Designing a minibinder against a Pedobacter zinc-ribbon protein

This site posed a problem of mixed chemistry. Oily side chains lay among charged groups and exposed backbone, so a binder had to bury nonpolar surface without leaving polar atoms stranded. The target was a DUF2116 family Zn-ribbon domain-containing protein from Pedobacter, or possibly one domain of it, and the binder was a 76-residue miniprotein. Nothing here was measured: all structures and outcomes were computed.

Target sequence: MNTNQYHLISDNCAFCNKPLHGRSDQRFCNDTCRNTYNRNIRKAERVPPHQNSKQIFEILKKNYEILKKNSHPGVIVDHNRHQHYAIDDFYATGINTKFITSIHIDEAGDSWNCVFDRGYYMDFEQVIVKDFPEQTDIF

Starting binder: QDLDVAMAPLRFRDRRTGREYILVVPYDASASSDEEIRREMGFWASILLKLSPAGHITAEELFAEIEREVAELRAR

Backbone model:
Amino acid sequence: MNTNQYHLISDNCAFCNKPLHGRSDQRFCNDTCRNTYNRNIRKAERVPPHQNSKQIFEILKKNYEILKKNSHPGVIVDHNRHQHYAIDDFYATGINTKFITSIHIDEAGDSWNCVFDRGYYMDFEQVIVKDFPEQTDIF
Amino acid sequence: QDLDVAMAPLRFRDRRTGREYILVVPYDASASSDEEIRREMGFWASILLKLSPAGHITAEELFAEIEREVAELRAR
Repeated sequence: MNTNQYHLISDNCAFCNKPLHGRSDQRFCNDTCRNTYNRNIRKAERVPPHQNSKQIFEILKKNYEILKKNSHPGVIVDHNRHQHYAIDDFYATGINTKFITSIHIDEAGDSWNCVFDRGYYMDFEQVIVKDFPEQTDIF
Repeated sequence: QDLDVAMAPLRFRDRRTGREYILVVPYDASASSDEEIRREMGFWASILLKLSPAGHITAEELFAEIEREVAELRAR
């Protein structure tokens, strides 16, 4: 089976994820799956926006810009282009650590707080900041 | 800015790559009902569904995860 190119994109129903057994341009098993998918999307779109959604997006954007900037006072950039901060220097950047978009658990079991494709790990001694390109692969 | 917002993890698997994700979505920490919390998580879920290419995330999976998270909050 050749799975290295397009198998997952074209082979499964967009609603139920069962394998499709039809034409290559088929997205749904049947009309029921298509109609339910479209209904759920329209129902979700009619949910009122969170009243603070613009503010939340602006905080996330500011956090992302902070994490991308490599010239904050006290930052040390290593040979892999990862950033290192002392704890106090990291907070002095103005980052708001409450607002992130995802969490990545690495193979060592450590938690990385990610804002889009940039994330940080924090322990008692330091903060490490690096890229996580896969955190935006689903967008 | 300090907002009265709590953050909820939504766990799912990207079906194209097999990779597991923990997305974090906000909801109103002062919400008085499960339905209000569900609606706010649903708003963020709708954004994800519109941004995600077909085959990565399904509406079924994402709304099921929202129901799980609401139930977990209720059990506290």

In the starting model, the binder's first strand lay against target Lys98 and Phe99, and its second strand paired with target Thr101 and Ile103. Its first helix rested on the target's surface from Val47 to Phe57. All mutations were in the binder. Each variant was built on the current lead, initially the starting design, and its mutations were kept only if it took over that role.

In silico, the affinity of Tyr27Leu + Phe43Met fell far below that of the starting design. Phe43, in the first helix, had packed against target Pro49 and Ser53, while Tyr27, in the second strand, had no stable contact. The variant could not be placed reliably on the target. Trading a flat ring for a flexible chain may have loosened the helix's seat, or Tyr27 may have supported the binder's fold.

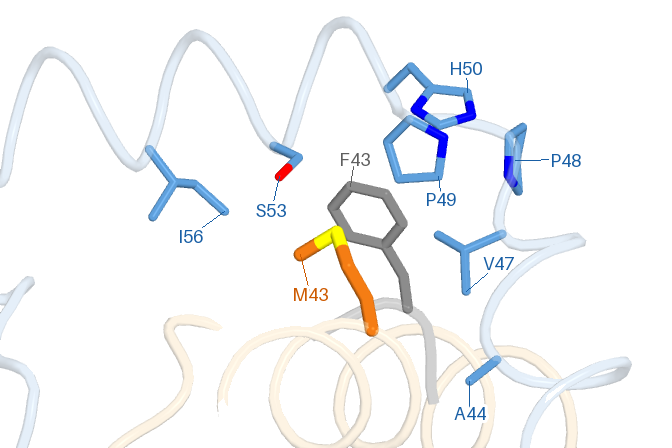
Phe43Met near target Pro49 and Ser53, with the old side chain in gray, the new one in orange and target residues in blue. These views use one predicted model apiece and draw its polar contacts as dashes; the text follows the consensus of the predictions, so the two can differ.

Under Leu3Asp + Met7Phe + His56Glu, the interface was predicted to become much weaker. Loop residue Leu3 had touched target Asn52, Gln55 and Phe99, and Met7, in the first strand, also leaned on Phe99. Loop residue His56 had grazed target Asp137 and Ile138. No dependable binding geometry emerged. One new carboxylate beside an aromatic ring and another beside an aspartate were both plausible liabilities.

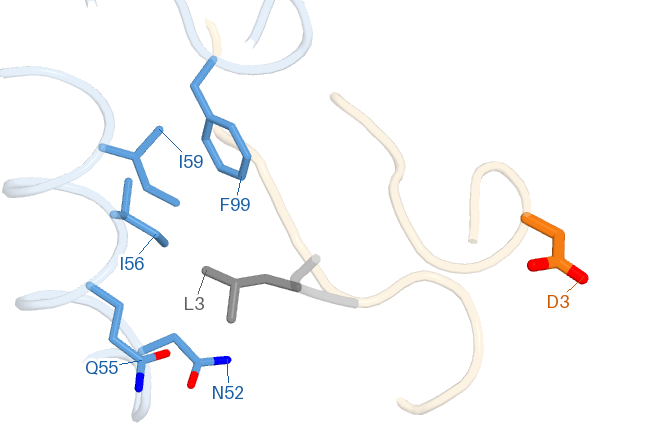
Leu3Asp, laid onto the earlier design's pose, near target Asn52, Gln55 and Phe99.

Against the target, Tyr21Ile + Gly42Ile + Ile47Leu performed better in the model and became the current lead. In the second strand, Ile21 still packed on target Ile138 but gave up the tyrosine's hydrogen bond to the backbone of target Glu134. In the first helix, Ile42 and Leu47 turned glancing contacts into packing on target Ala44 and Phe57, respectively, and the binder shifted. Fuller nonpolar contact probably helped, as might replacing a helical glycine, but no single mutation could claim the gain.

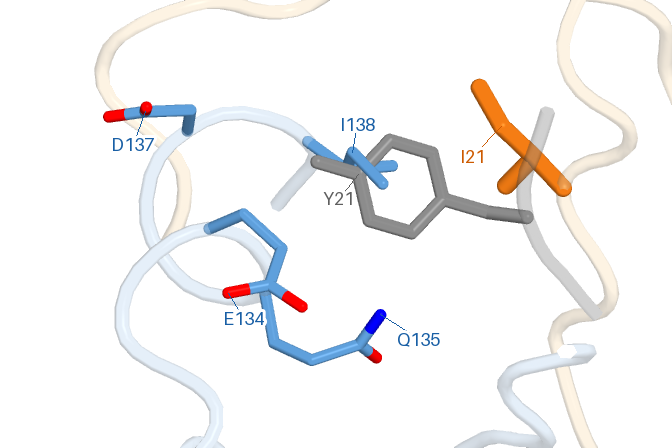
Tyr21Ile near target Glu134 and Ile138.

The computed affinity of Val5Asp + Leu49Met + Glu60Ser declined relative to the current lead. In the first strand, Asp5 kept its backbone hydrogen bond to target Lys98, touched target Ile56 and bonded to target Asn52, but lost the valine's packing on target Phe99. Loop residue Met49 remained marginal, and Ser60, in the second helix, lacked the earlier backbone bond to target Phe15. The new hydrogen bond apparently did not repay these losses.

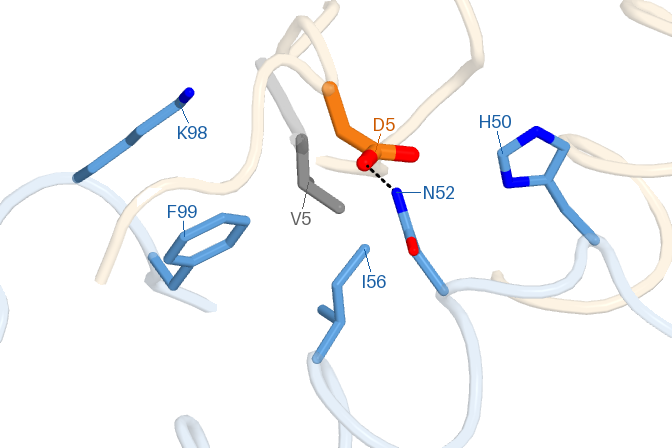
Val5Asp among target Asn52, Ile56, Lys98 and Phe99.

With Arg15Ala + Val24Phe + Leu48Gln, the modelled interface weakened sharply. Val24, in the second strand, had nestled against target Ile100 through Ile103. Phe24 preserved the backbone bond to target Thr101 but packed only on Ile100 and Ile103, suggesting that the ring fitted poorly. Gln48, in the first helix, lost the leucine's contact with target Phe139, and Ala15 no longer reached from its loop to target Asn17. The binder moved, and a new salt bridge from Arg19 to target Glu107 did not compensate.

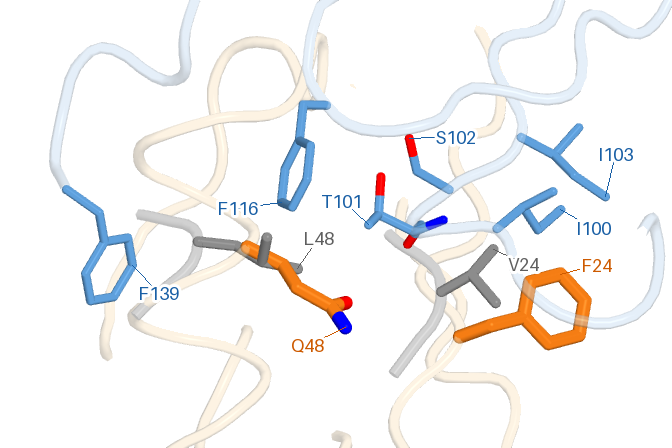
Val24Phe and Leu48Gln with target Ile100, Thr101, Ile103 and Phe139.

The Val24Pro + Met41Ala + Ala59Glu form was predicted to perform far worse than the current lead, and it found no reliable position on the target. Proline has no amide hydrogen, so it probably disrupted the strand pairing with target Thr101. Glu59 also put a charge in the second helix where alanine had packed on target Tyr37. Met41, in the first helix, had made no lasting target contact.

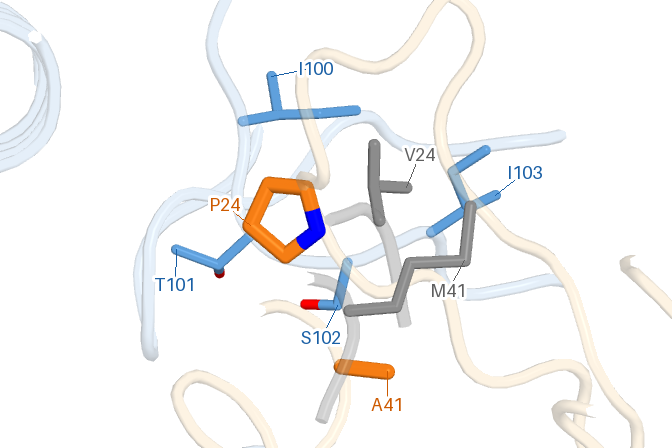
Val24Pro and Met41Ala, laid onto the earlier design's pose, with target Ile100 through Ile103.

In silico, Ala6Gly + Ile66Val improved on the current lead's affinity, and both mutations were carried forward. Position 6, in the first strand, and position 66, in the second helix, had no stable target contact before or after. Some packing elsewhere even disappeared, including that of Ile22 on target Ile105. The contacts did not explain this gain.

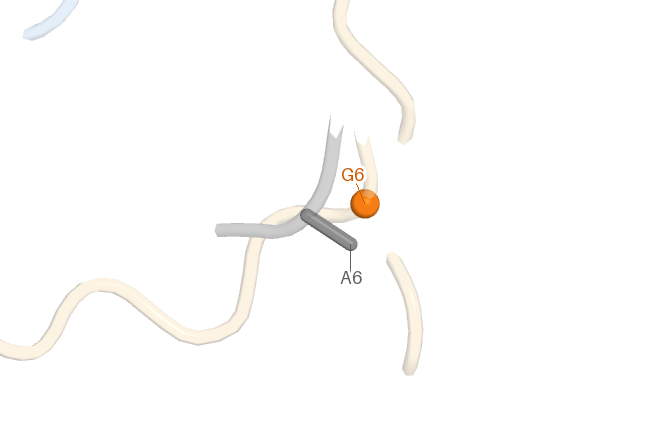
Ala6Gly, with no target residue close enough to be drawn.

Under Met7Phe + Ile21Arg + Trp44Phe, the predicted interface became much weaker. Phe7 retained the methionine's contacts with target Lys98 and Phe99. Arg21, however, only brushed target Ile138, where isoleucine had packed, and a long charged chain seemed ill suited to that oily partner. In the first helix, Phe44 kept the tryptophan's contacts with target Ser53 and Ile56 but lost Phe57 as the binder shifted.

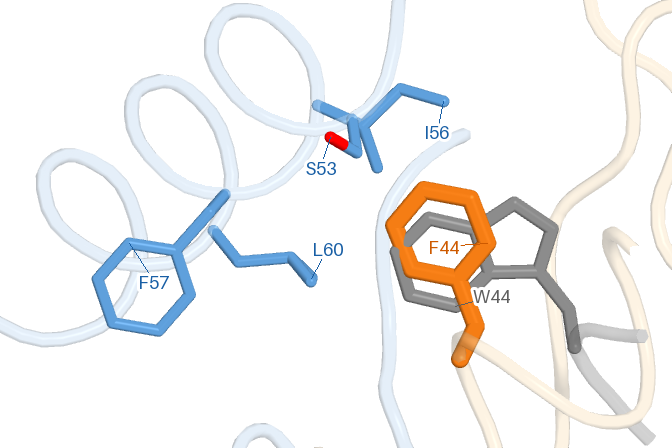
Trp44Phe near target Ser53, Ile56 and Phe57.

Against the target, Trp44Phe + Leu51Asp + Glu60Ala was predicted to perform better, and it became the current lead. This time Phe44 packed on target Ser53 and Phe57. Loop residue Asp51 gave up the leucine's packing on target Phe139, and Ala60 lost a faint contact with target Ala14. The binder settled differently, with Arg15 touching target Ser10 and Ala14 and bonding to the backbone of target Asn12, which may have supplied the gain. Phe44 was evidently acceptable, pointing to Met7Phe or Ile21Arg as the likelier trouble in the preceding variant.

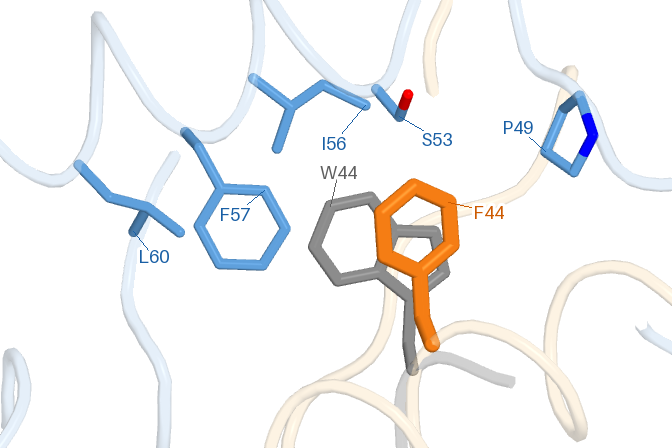
Trp44Phe beside target Ser53 and Phe57.

The calculated affinity of Leu49Asn + His56Tyr dropped far below the current lead's. Both positions lay in the loop after the first helix. His56 had by then come to pack on target Ile138, whereas Tyr56 only skimmed target Asp137, and Asn49 stayed peripheral like the leucine. Elsewhere, Val5 left target Phe99, and Arg15 left target Ser10 and Asn12. Altering this loop seemed to disturb distant parts of the interface.

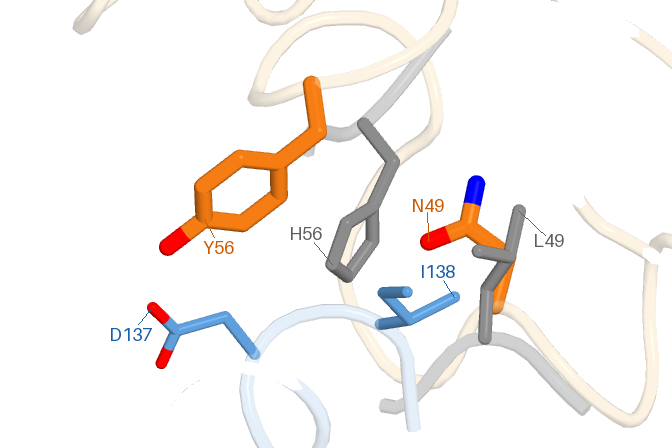
His56Tyr and Leu49Asn near target Asp137 and Ile138, with the old binder laid onto the new pose.

With Val5Ala + Arg15Asn + Asp51Trp, the interface was expected to weaken greatly. Ala5 kept the backbone bond to target Lys98 but no longer packed on target Ile56 or Phe99. Asn15 exchanged the arginine's contacts for packing on target Asn17. Trp51 did reach target Phe139, but the binder moved and neighboring Lys50 lost its bond to the backbone of target Thr136. The shorter side chains at 5 and 15 probably gave up more than the tryptophan added.

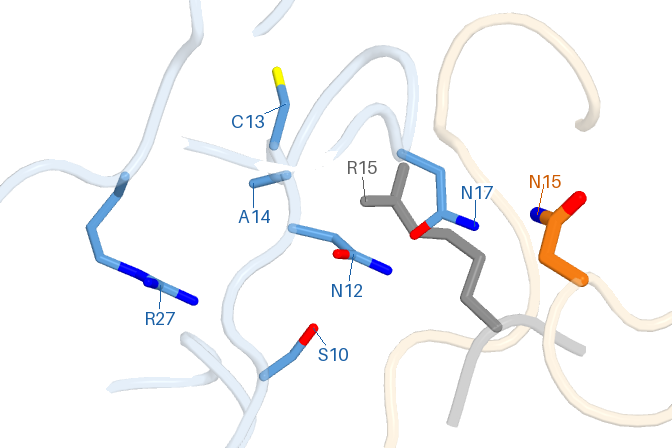
Arg15Asn near target Ser10, Asn12, Ala14 and Asn17.

The Ile42Tyr + Leu49Tyr form fared far worse than the current lead in the model. Tyr42 lost the isoleucine's packing on target Ala44 and merely grazed target Lys43, while Tyr49 lost even the leucine's light touch on target Ile138. The binder shifted, and Arg15 came away from its partners. Neither ring appeared to find a surface that could use its bulk.

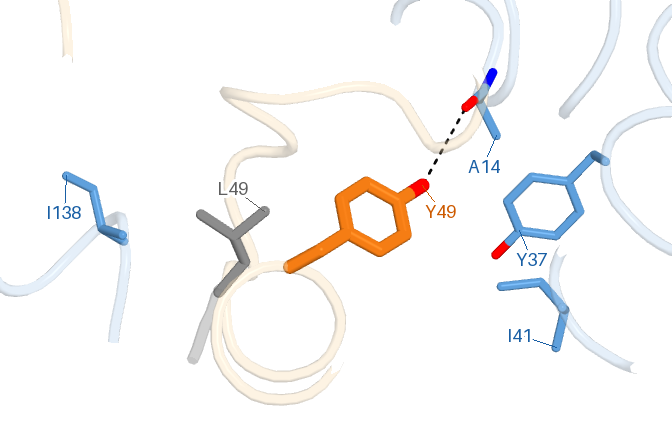
Leu49Tyr with target Ala14, Tyr37, Ile41 and Ile138.

In silico, the affinity of Phe44Tyr + Ala59Ile was on par with that of the current lead, which stayed in place. Tyr44 kept the phenylalanine's packing, reached target Ile56 and hydrogen-bonded to the backbone of target Ser53. Ile59 kept the backbone bond to target Ala14 and extended its packing from target Tyr37 to Phe15, Asn40 and Ile41. These extra contacts brought no predicted benefit, perhaps because burying a hydroxyl and placing a β-branched residue in a helix both carry costs.

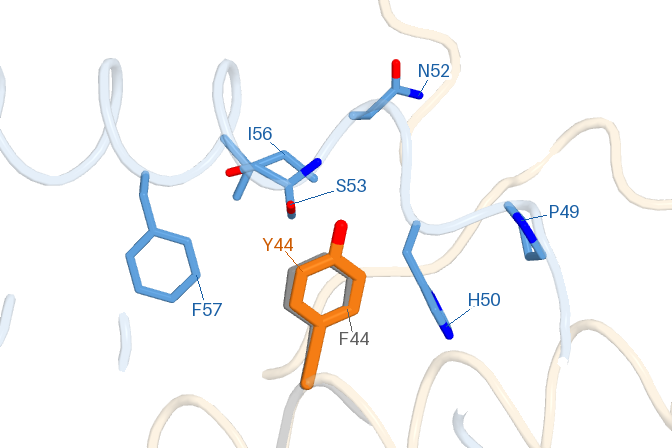
Phe44Tyr beside target Ser53, Ile56 and Phe57.

Under Met7Gln + Lys50Glu, the computed interface became far weaker. Loop residue Lys50 had hydrogen-bonded to the backbone of target Thr136 and Ile138 and packed on target Asp137 and Phe139. Glu50 held none of these, as might be expected of a negative charge near an aspartate and the chain's end. Gln7 gained a bond to the backbone of target Lys98 but lost Phe99. The binder moved, again dislodging Arg15.

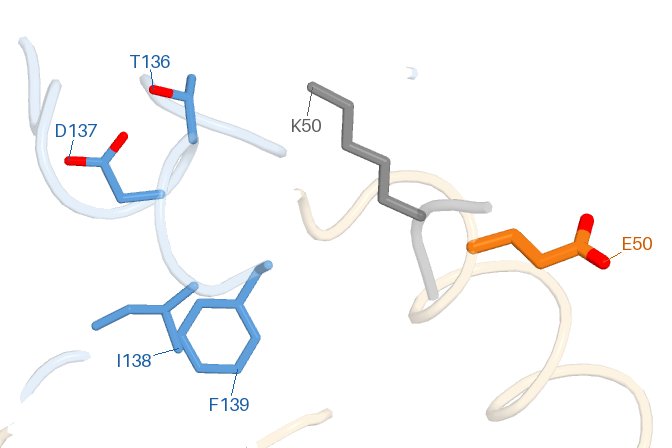
Lys50Glu near target Thr136, Asp137, Ile138 and Phe139.

Against the target, Pro26Ser + Leu49Ile was predicted to perform much worse than the current lead. Pro26, in the second strand, had packed on target Ile56, which serine scarcely reached. Ile49 packed on target Ile138 more fully than leucine had, but the binder shifted and Arg15 lost its contacts. Proline's nonpolar ring and rigid backbone may both have mattered.

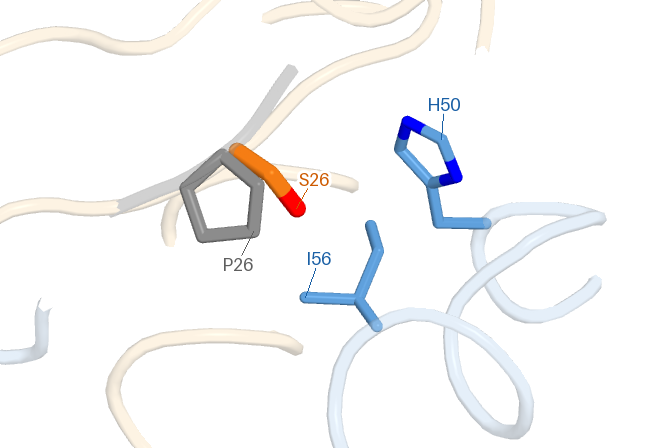
Pro26Ser near target His50 and Ile56.

The modelled affinity of Ile57Leu + Ala59Phe + Leu62Trp declined steeply. Loop residue Leu57 lost the isoleucine's backbone hydrogen bond to target Tyr37, and Trp62, in the second helix, lost a slight contact with target Ile41. Phe59 reached the same target residues as Ile59 had, yet the binder shifted and Arg15 left target Asn12 and Ala14. The added bulk may have pushed this end out of place.

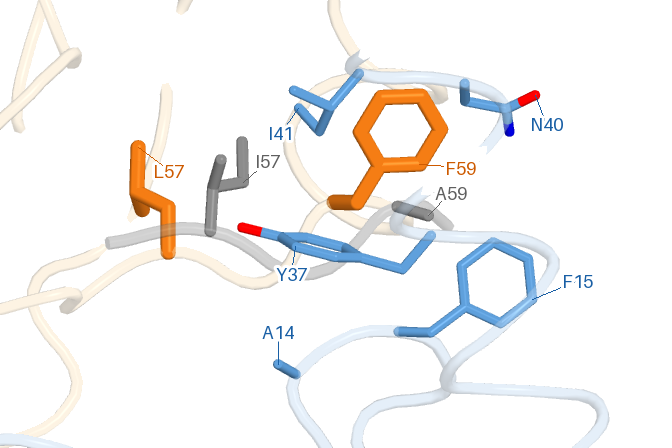
Ala59Phe and Ile57Leu near target Ala14, Phe15, Tyr37, Asn40 and Ile41.

Under Ile21Tyr + Ile42Gly + Leu47Ile, which restored the starting residues at these positions, the predicted interface became much weaker. Tyr21 still packed on target Ile138 and added a hydrogen bond to target Asp137, and Ile47 still met target Phe57. Gly42, however, lost target Ala44, and the shifted binder gave up Arg15's contacts with target Ser10 and Asn12. The reversal supported the earlier trio as a set without isolating any member.

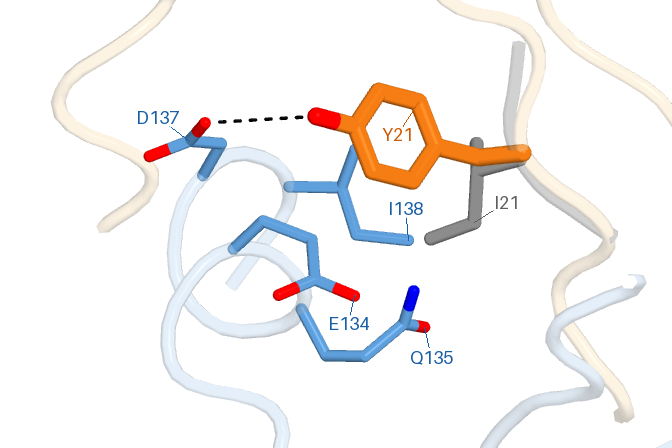
Ile21Tyr near target Asp137 and Ile138, with the old binder laid onto the new pose.

The best design overall carried Ala6Gly + Tyr21Ile + Gly42Ile + Trp44Phe + Ile47Leu + Leu51Asp + Glu60Ala + Ile66Val. It was predicted to bind far better than the starting design, and its interface was modelled with confidence.

Final binder: QDLDVGMAPLRFRDRRTGREIILVVPYDASASSDEEIRREMIFFASLLLKDSPAGHITAAELFAEVEREVAELRAR

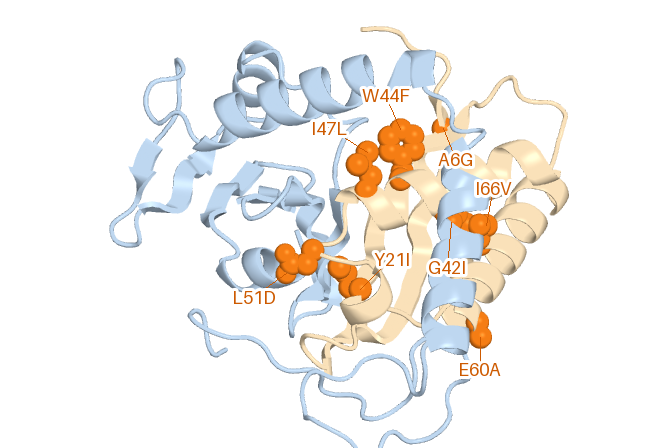
The whole final complex, with the target in pale blue, the binder in pale orange and side chains that differ from the start as orange spheres.

Since every variant combined mutations, the lessons for individual positions remained inferences. The predictions favored backbone pairing of binder positions 22 and 24 with target Ile103 and Thr101, with a compact valine at 24. They favored nonpolar Val5, Met7 and Pro26 over target Phe99 and Ile56, and Ile21 against target Ile138. In the first helix, they favored Ile42 on target Ala44, an aromatic ring at 44 on target Ser53 and Phe57, and leucines at 47 and 48 on target Phe57, the latter also reaching Phe139.

The favored polar anchors were Lys50 along the target's tail and Arg15 at target Ser10, Asn12 and Ala14, with alanine sufficient at 59 beside target Tyr37. The predictions argued against proline or a large ring at 24, charged or polar replacements for the nonpolar anchors, an acid at 50, and changes that added local contacts while pulling Arg15 away from the target.